The starting design is a 66-residue helical minibinder, modelled against a hydrogenase maturation protease from Litorivivens. Every structure and every effect on binding described here is computed, and none is measured.

Target sequence: MKTAIIGCGNANRSDDGVGSYVVNALHHALKDEANVECHDTGTNGMEVMFKARGCDRLIVIDACTPTGRPGALYRVPGEELACLPDPGLNLHGFRWQNALYAGQKIYREHFPRFVDVYLIEALQLQLGLSLSDPVRQTADHLIQQLLTELAAKEGIHA

Starting design: SLLDEFEEVLERLIEIQEEEGDIEFSKYVSINAVKFLKEFDSKDMKEARGRYKELISILEEDEAKQ

A model of the two together, with the target as the first chain:
Amino acid sequence: MKTAIIGCGNANRSDDGVGSYVVNALHHALKDEANVECHDTGTNGMEVMFKARGCDRLIVIDACTPTGRPGALYRVPGEELACLPDPGLNLHGFRWQNALYAGQKIYREHFPRFVDVYLIEALQLQLGLSLSDPVRQTADHLIQQLLTELAAKEGIHA
Amino acid sequence: SLLDEFEEVLERLIEIQEEEGDIEFSKYVSINAVKFLKEFDSKDMKEARGRYKELISILEEDEAKQ
């Protein structure tokens, strides 16, 4: 089973760098695992679908906009997001949401069958290179959760 | 390679356009491919960008006829 783990977002926008933070930690921890690829795609949705192509499982990690619960973790089945009618074909942007929609249509059976999206609610989105404490704490928990889950499935038992 | 990825997408967009005729989708993906391809200066990448621009022109002509 081949898994792509993709971190999204702008690492120069404080908590919008949480996808980068998580995927870089996972990349370091999983560098010797042939069946797991970790990618920081930034804000480029086309790269998301390029990296997803040919994998069996896709895990996307990104921030979501503040709603008063900073650091809240949401797990969203990606097939629900990709099936939303009229995803707002925004000619100014092509994000991971658009990549899921477009990638399924373009790649068909070569697009991953198992998709999970993890969103961490931001506290701060201003220019900055650091995660807020609540977002970082959730990111650290998610890193450990995914390492445990991947070890159980991929036979990583050291 | 990255070039192979852009070429595969282009081929699939042409097929999708022939099958479904969804001008909005094909144009949307093509415009964003052009934006991404602008990050590269190699001859091959410039040629790929040109192919996407040509597709956009065809789609805009077809859209105007609707």

Two binder helices form the interface. Along the first, L2, E5 and F6 rest on the target's F50, while V9, R12, L13 and I16 gather around the target's I106. The binder's E8 pairs with the target's R53, and its E20 and D22 with the target's K105. The second helix presents three aromatic side chains: F25 to a target helix, Y28 to a target loop, and F36 to the patch around the target's M46. Each trial makes one or more swaps in the incumbent, the best design so far, and is judged against it.

## Trial 1: D44E

D44E lengthens an acidic side chain on the binder's third helix, where it has no steady contact with the target. Predicted binding is essentially unchanged, and the starting design remains the incumbent. E44 is no more engaged than the aspartate, so the extra methylene probably just extends into solvent.

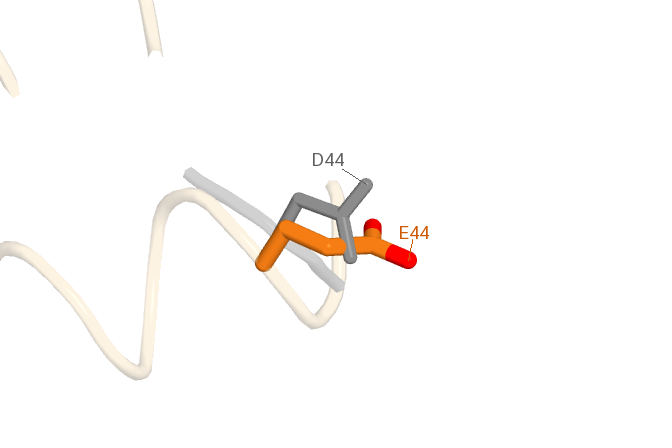
Close-up of D44E, with the old side chain gray and the new one orange; target residues, blue in these close-ups, are too distant to be drawn here. In every panel, a dashed line is a polar contact in that particular model; only those that persist from model to model count as bonds in the text.

## Trial 2: D22W+Y28M+F36L

The binder's D22 forms a salt bridge with the target's K105. Y28 lies against the target's L89, N90, F94 and N98, hydrogen-bonding to N98 and the backbone of G93, while F36 covers the target's N44, M46, E47 and F50.

The variant is a much poorer predicted binder and is dropped. W22 finds no lasting partner, M28 keeps only the target's F94, and L36 only the target's N44. The binder's E20 also loses its salt bridge. Charge pairing, hydrogen bonding and packing all suffer, so no single swap can be blamed.

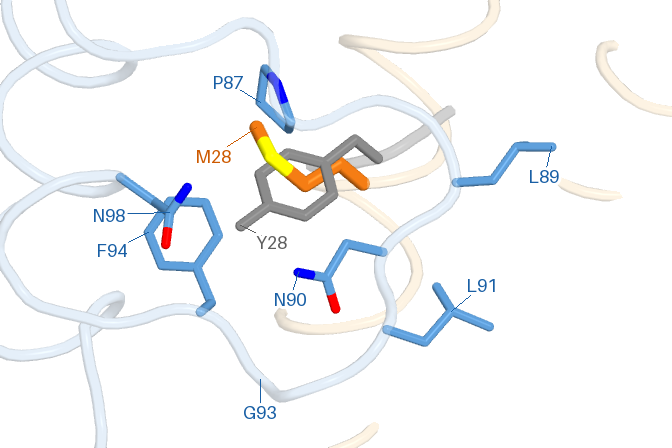
Y28M beside the target's L89, N90, G93, F94 and N98.

## Trial 3: F6S+F25Y+Y28Q

These swaps replace three binder aromatics: F6 on the target's F50, F25 against the target's Y101, A102, K105 and I106, and Y28 at the loop. By the model, the result is far less likely to bind, and it is set aside. No reliable pose emerges from which to read contacts. Removing two rings and adding a hydroxyl to the third plausibly costs too much nonpolar packing.

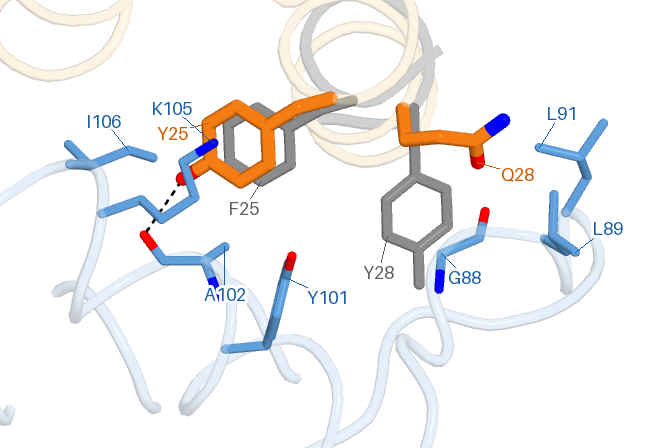
F25Y and Y28Q near the target's L89, L91, Y101, A102, K105 and I106.

## Trial 4: F25I

F25I alone exchanges the ring that meets the target's Y101, A102, K105 and I106 for a branched aliphatic group. The swap is predicted to impair binding, so the phenylalanine stays. I25 holds the other partners but no longer reaches the target's I106, and new packing by the binder's V29 on the target's M46 and I106 does not make up the loss. The site seems to need the reach and flat face of a ring as well as hydrophobicity.

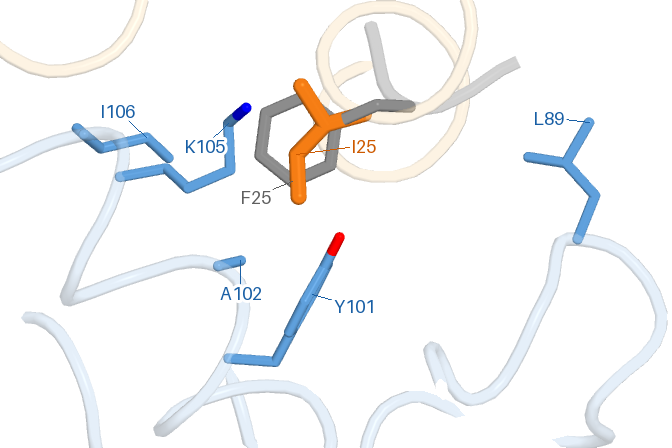
F25I among the target's L89, Y101, A102, K105 and I106.

## Trial 5: E20D+F25W+A33T

Here the binder's E20, paired with the target's K105, is shortened. F25, on the same target helix, grows, as does A33, which only grazes the target's M46. Together the swaps are predicted to impair binding severely and are not kept. The model cannot place the variant with confidence. Crowding at position 25 or 33 is possible, as is a strained salt bridge, but the trial cannot separate them.

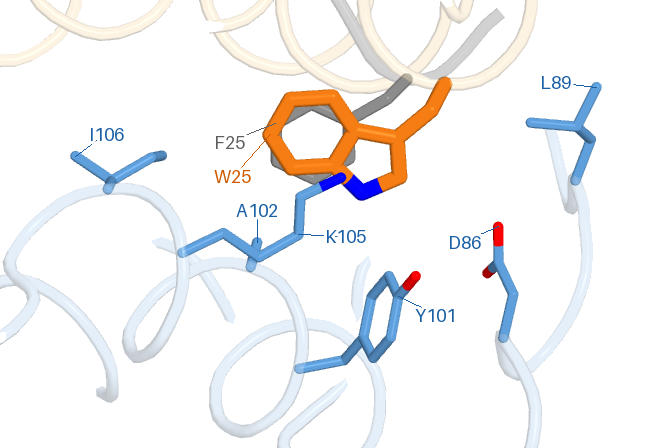
F25W with the target's D86, L89, Y101, A102, K105 and I106.

## Trial 6: F6R+V9I+E24L

The binder's F6 rests on the target's F50, V9 nestles among the target's M49, I106 and Y107, and E24 has no regular partner. This combination is a far poorer predicted binder, and the incumbent stands. Its docking is too uncertain to interpret. A charged arginine in a nonpolar patch is the natural suspect, although the extra bulk of I9 could also matter.

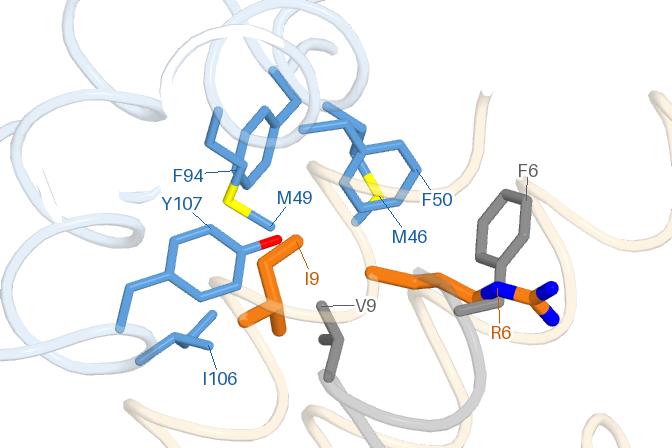
V9I and F6R laid onto the earlier design's pose, near the target's M46, M49, F50, I106 and Y107.

## Trial 7: A33Y

A33Y puts a large ring where the binder's alanine just brushes the target's M46. The model makes this variant much less likely to bind, and alanine is retained. Y33 does pack on that methionine, but the binder's F6 loses the target's F50, and E8 stops packing on the target's R53 and Y107. Although other contacts form, the ring probably acts as a wedge that unseats the first helix.

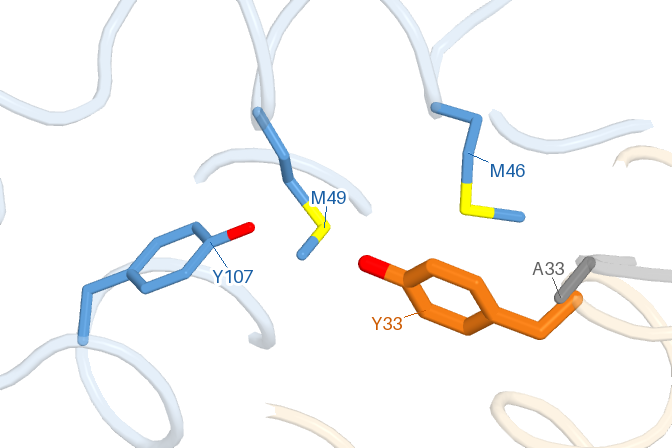
A33Y next to the target's M46, M49 and Y107.

## Trial 8: E8D

E8D shortens the binder side chain that packs on the target's R53 and Y107 and forms a salt bridge with the arginine. The variant is about as likely to bind, by the model, and does not displace the incumbent. D8 gives up the packing but keeps the salt bridge, and the binder's E5 now pairs with the target's R53 too. Charge appears to matter more than length here.

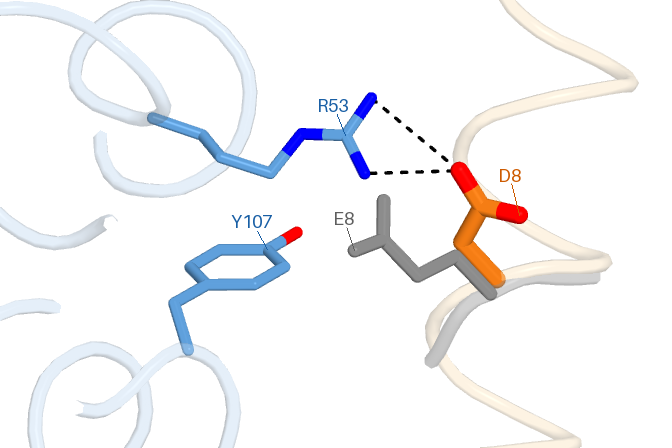
E8D facing the target's R53 and Y107.

## Trial 9: E8R+V9R+I31L

Arginines replace the binder's E8, partner of the target's R53, and V9, which sits among the target's M49, I106 and Y107. I31 has no consistent contact. These swaps are predicted to impair binding greatly and go no further. With no dependable pose, the explanation rests on chemistry: R8 would face a like charge, and R9 would force a long, charged group into a nonpolar site.

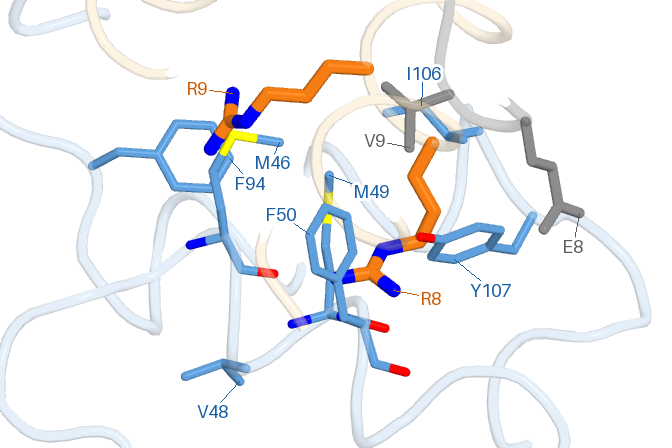
V9R and E8R laid onto the earlier design's pose, near the target's M49, F50, I106 and Y107.

## Trial 10: E19S

E19S removes a binder carboxylate that makes only glancing contact with the target's R108. Predicted binding hardly moves, and the glutamate stays. S19 has no steady target contact, which suggests that this peripheral, solvent-exposed pairing contributes little.

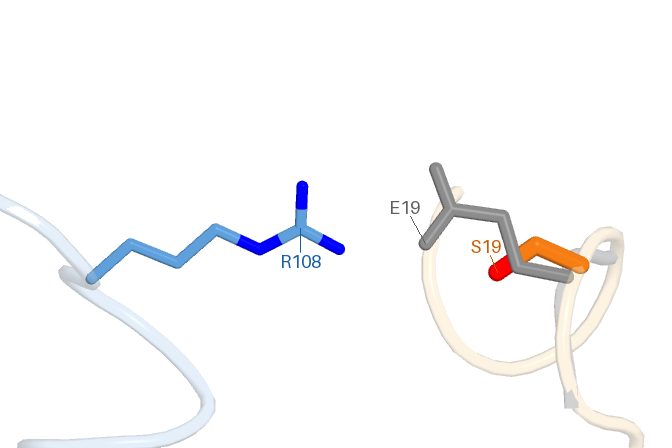
E19S near the target's R108.

## Trial 11: V29R+A33G+E39Q

All three binder residues touch the target lightly: V29 near its M46, F94, A102 and I106, A33 near its M46, and E39 near its N44. The variant is a much poorer predicted binder and is discarded. The model settles on no trustworthy arrangement. Arginine may not fit the nonpolar space around position 29, and glycine may loosen the helix, but neither swap is tested alone.

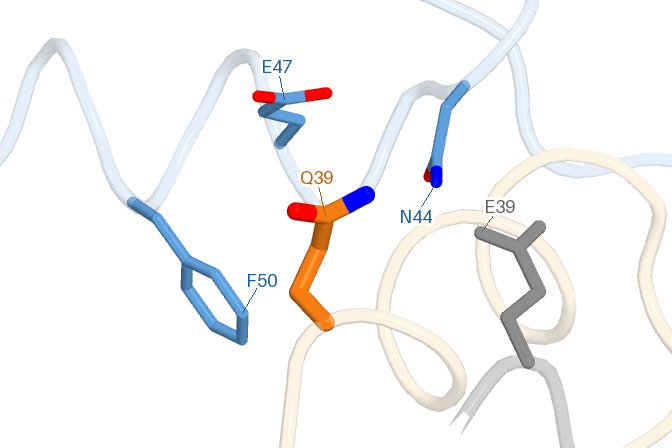
E39Q laid onto the earlier design's pose, with the target's N44, E47 and F50.

## Trial 12: L13W+N32G+F36Y

The binder's L13 touches the target's I106, N32 touches the target's F94, and F36 spans the patch from the target's N44 to F50. With all three changed, binding becomes far less likely by the model, so the incumbent holds. The pose is unresolved. An oversized tryptophan, a helix-weakening glycine and an added hydroxyl are all possible causes.

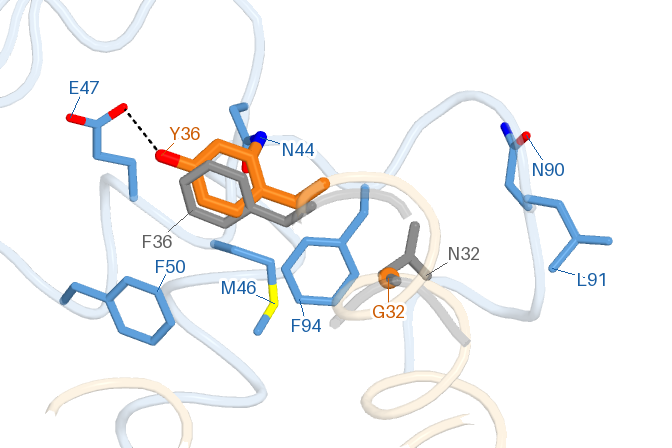
F36Y and N32G near the target's N44, M46, E47, F50, L91 and F94.

## Trial 13: V9E

V9E places an acid where the binder's valine contacts the target's M49, I106 and Y107. This single swap is predicted to impair binding sharply and is rejected. E9 leaves those partners for the target's F50. Nearby, the binder's E8 loses its packing and R12 its hydrogen bond to the backbone of the target's K105, and new salt bridges elsewhere do not compensate. The likely cause is the cost of burying a charge in a hydrophobic site.

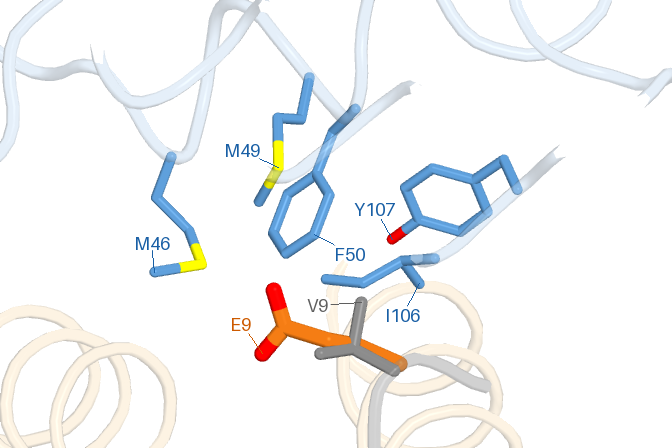
V9E among the target's M46, M49, F50, I106 and Y107.

## Trial 14: K35V

K35V changes a residue on the binder's second helix that has no persistent target contact. The variant is neither a better nor a poorer predicted binder, and the lysine remains. V35 also stays clear of the target, so its nonpolar surface apparently finds nothing to bury itself against.

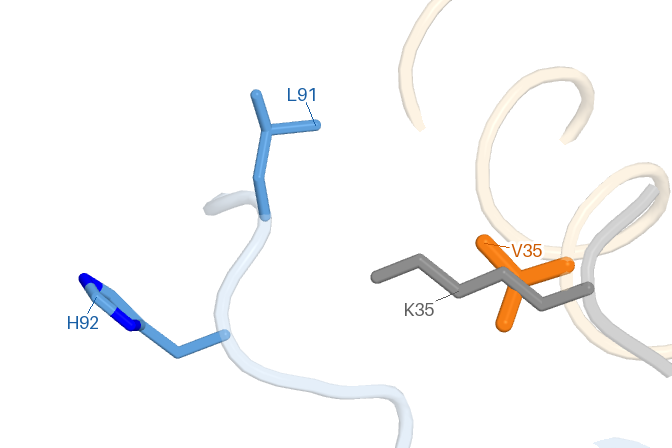
K35V near the target's L91 and H92.

## Trial 15: E5S+F36M+S57K

The binder's E5 leans on the target's F50, F36 covers the target's N44, M46, E47 and F50, and S57 lies on the third helix, out of contact. The variant is a better predicted binder and becomes the incumbent, with all three swaps carried forward.

S5 still meets the target's F50, M36 packs on the target's N44, E47 and F50, and K57 makes no steady contact. The binder's I16 gains the target's K105, while V9 loses the target's M49. Flexible methionine may suit this patch, or removing an acid beside a nonpolar ring may help, but credit belongs only to the set.

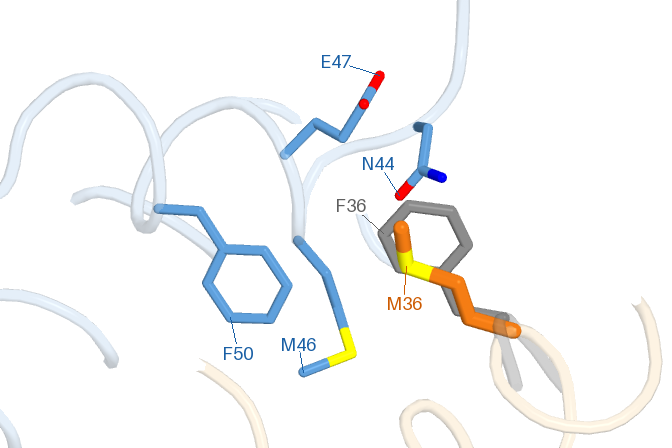
F36M against the target's N44, M46, E47 and F50.

## Trial 16: E8K

E8K reverses the charge of the binder residue that pairs with the target's R53 and packs on the target's Y107. Binding is less likely, by the model, and the glutamate is kept. K8 loses both salt bridge and packing and sits close to the arginine's positive charge. Together with the tolerated E8D, this points to a preference for an acid.

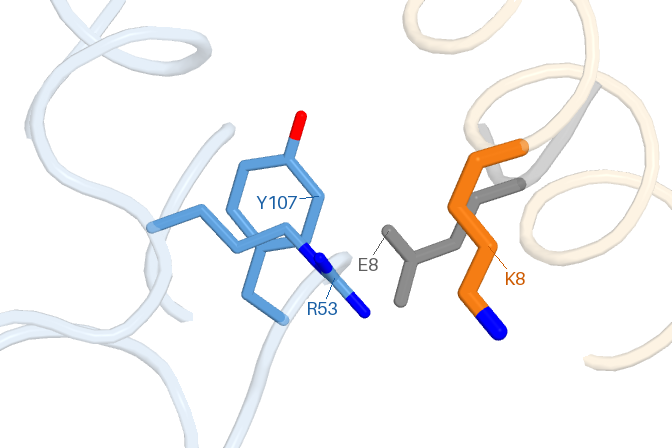
E8K facing the target's R53 and Y107.

## Trial 17: I14R

I14R alters a residue on the binder's first helix that has no stable contact with the target. The swap is predicted to improve binding, and this variant takes over as the incumbent. R14 does not engage the target either, but the binder's E24 now packs on the target's P87, and Y28 on the target's L84 and P85. The effect may be indirect, through the seating of the binder's helices; the contacts do not show how it arises.

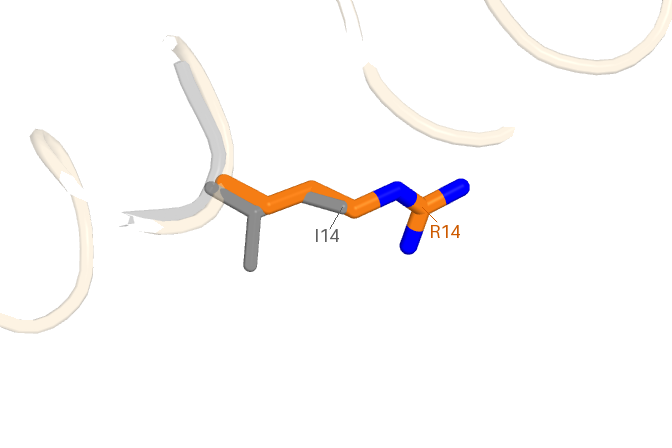
I14R, with no target residue close enough to be drawn.

## Trial 18: N32H

N32H introduces an imidazole where the binder's asparagine lies against the target's F94. Predicted binding stays about level, so the incumbent is unchanged. H32 keeps that contact, packs on the target's G93 and hydrogen-bonds to the backbone of the target's N90, while the binder's I31 loses the target's L91. The gains and the loss may simply cancel.

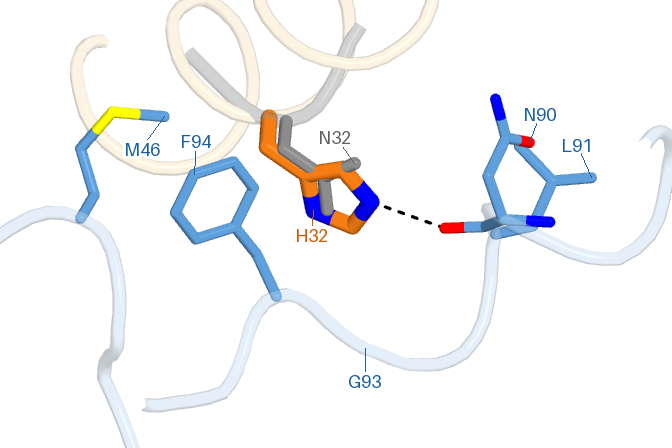
N32H beside the target's N90, L91, G93 and F94.

## What the target favors

The best design overall comes from trial 17 and carries E5S+I14R+F36M+S57K. It is a far better predicted binder than the start, with a confidently modelled interface.

Final design: SLLDSFEEVLERLREIQEEEGDIEFSKYVSINAVKMLKEFDSKDMKEARGRYKELIKILEEDEAKQ

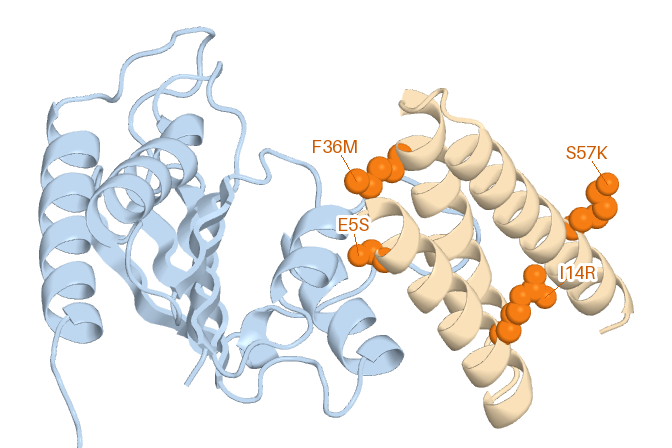
The whole final complex, with the target pale blue, the binder pale orange and the side chains that differ from the start shown as orange spheres.

The predictions favor a nonpolar core around the target's M49, F50, I106 and Y107. Binder position 9 suits a compact hydrophobe such as valine, and position 25 prefers phenylalanine to isoleucine. The binder's L2, F6, L13 and I16 complete this surface, while Y28 packs on the target's loop and hydrogen-bonds to its G93 and N98. These residues look worth preserving, though none is varied alone. Position 33 appears to need a small side chain, and methionine at 36 works in company with S5 and K57.

At the rim, the predictions favor acids opposite the target's basic residues. Glutamate or aspartate at binder position 8 serves the target's R53, and the binder's E20 and D22 remain paired with the target's K105. Binder positions 19, 32, 35 and 44 accept the single swaps tried, and arginine at 14 helps without touching the target. The changes to avoid, by the model, are a buried charge at position 9, a positive charge at 8, a bulky ring at 33, and combinations that remove several aromatic contacts at once.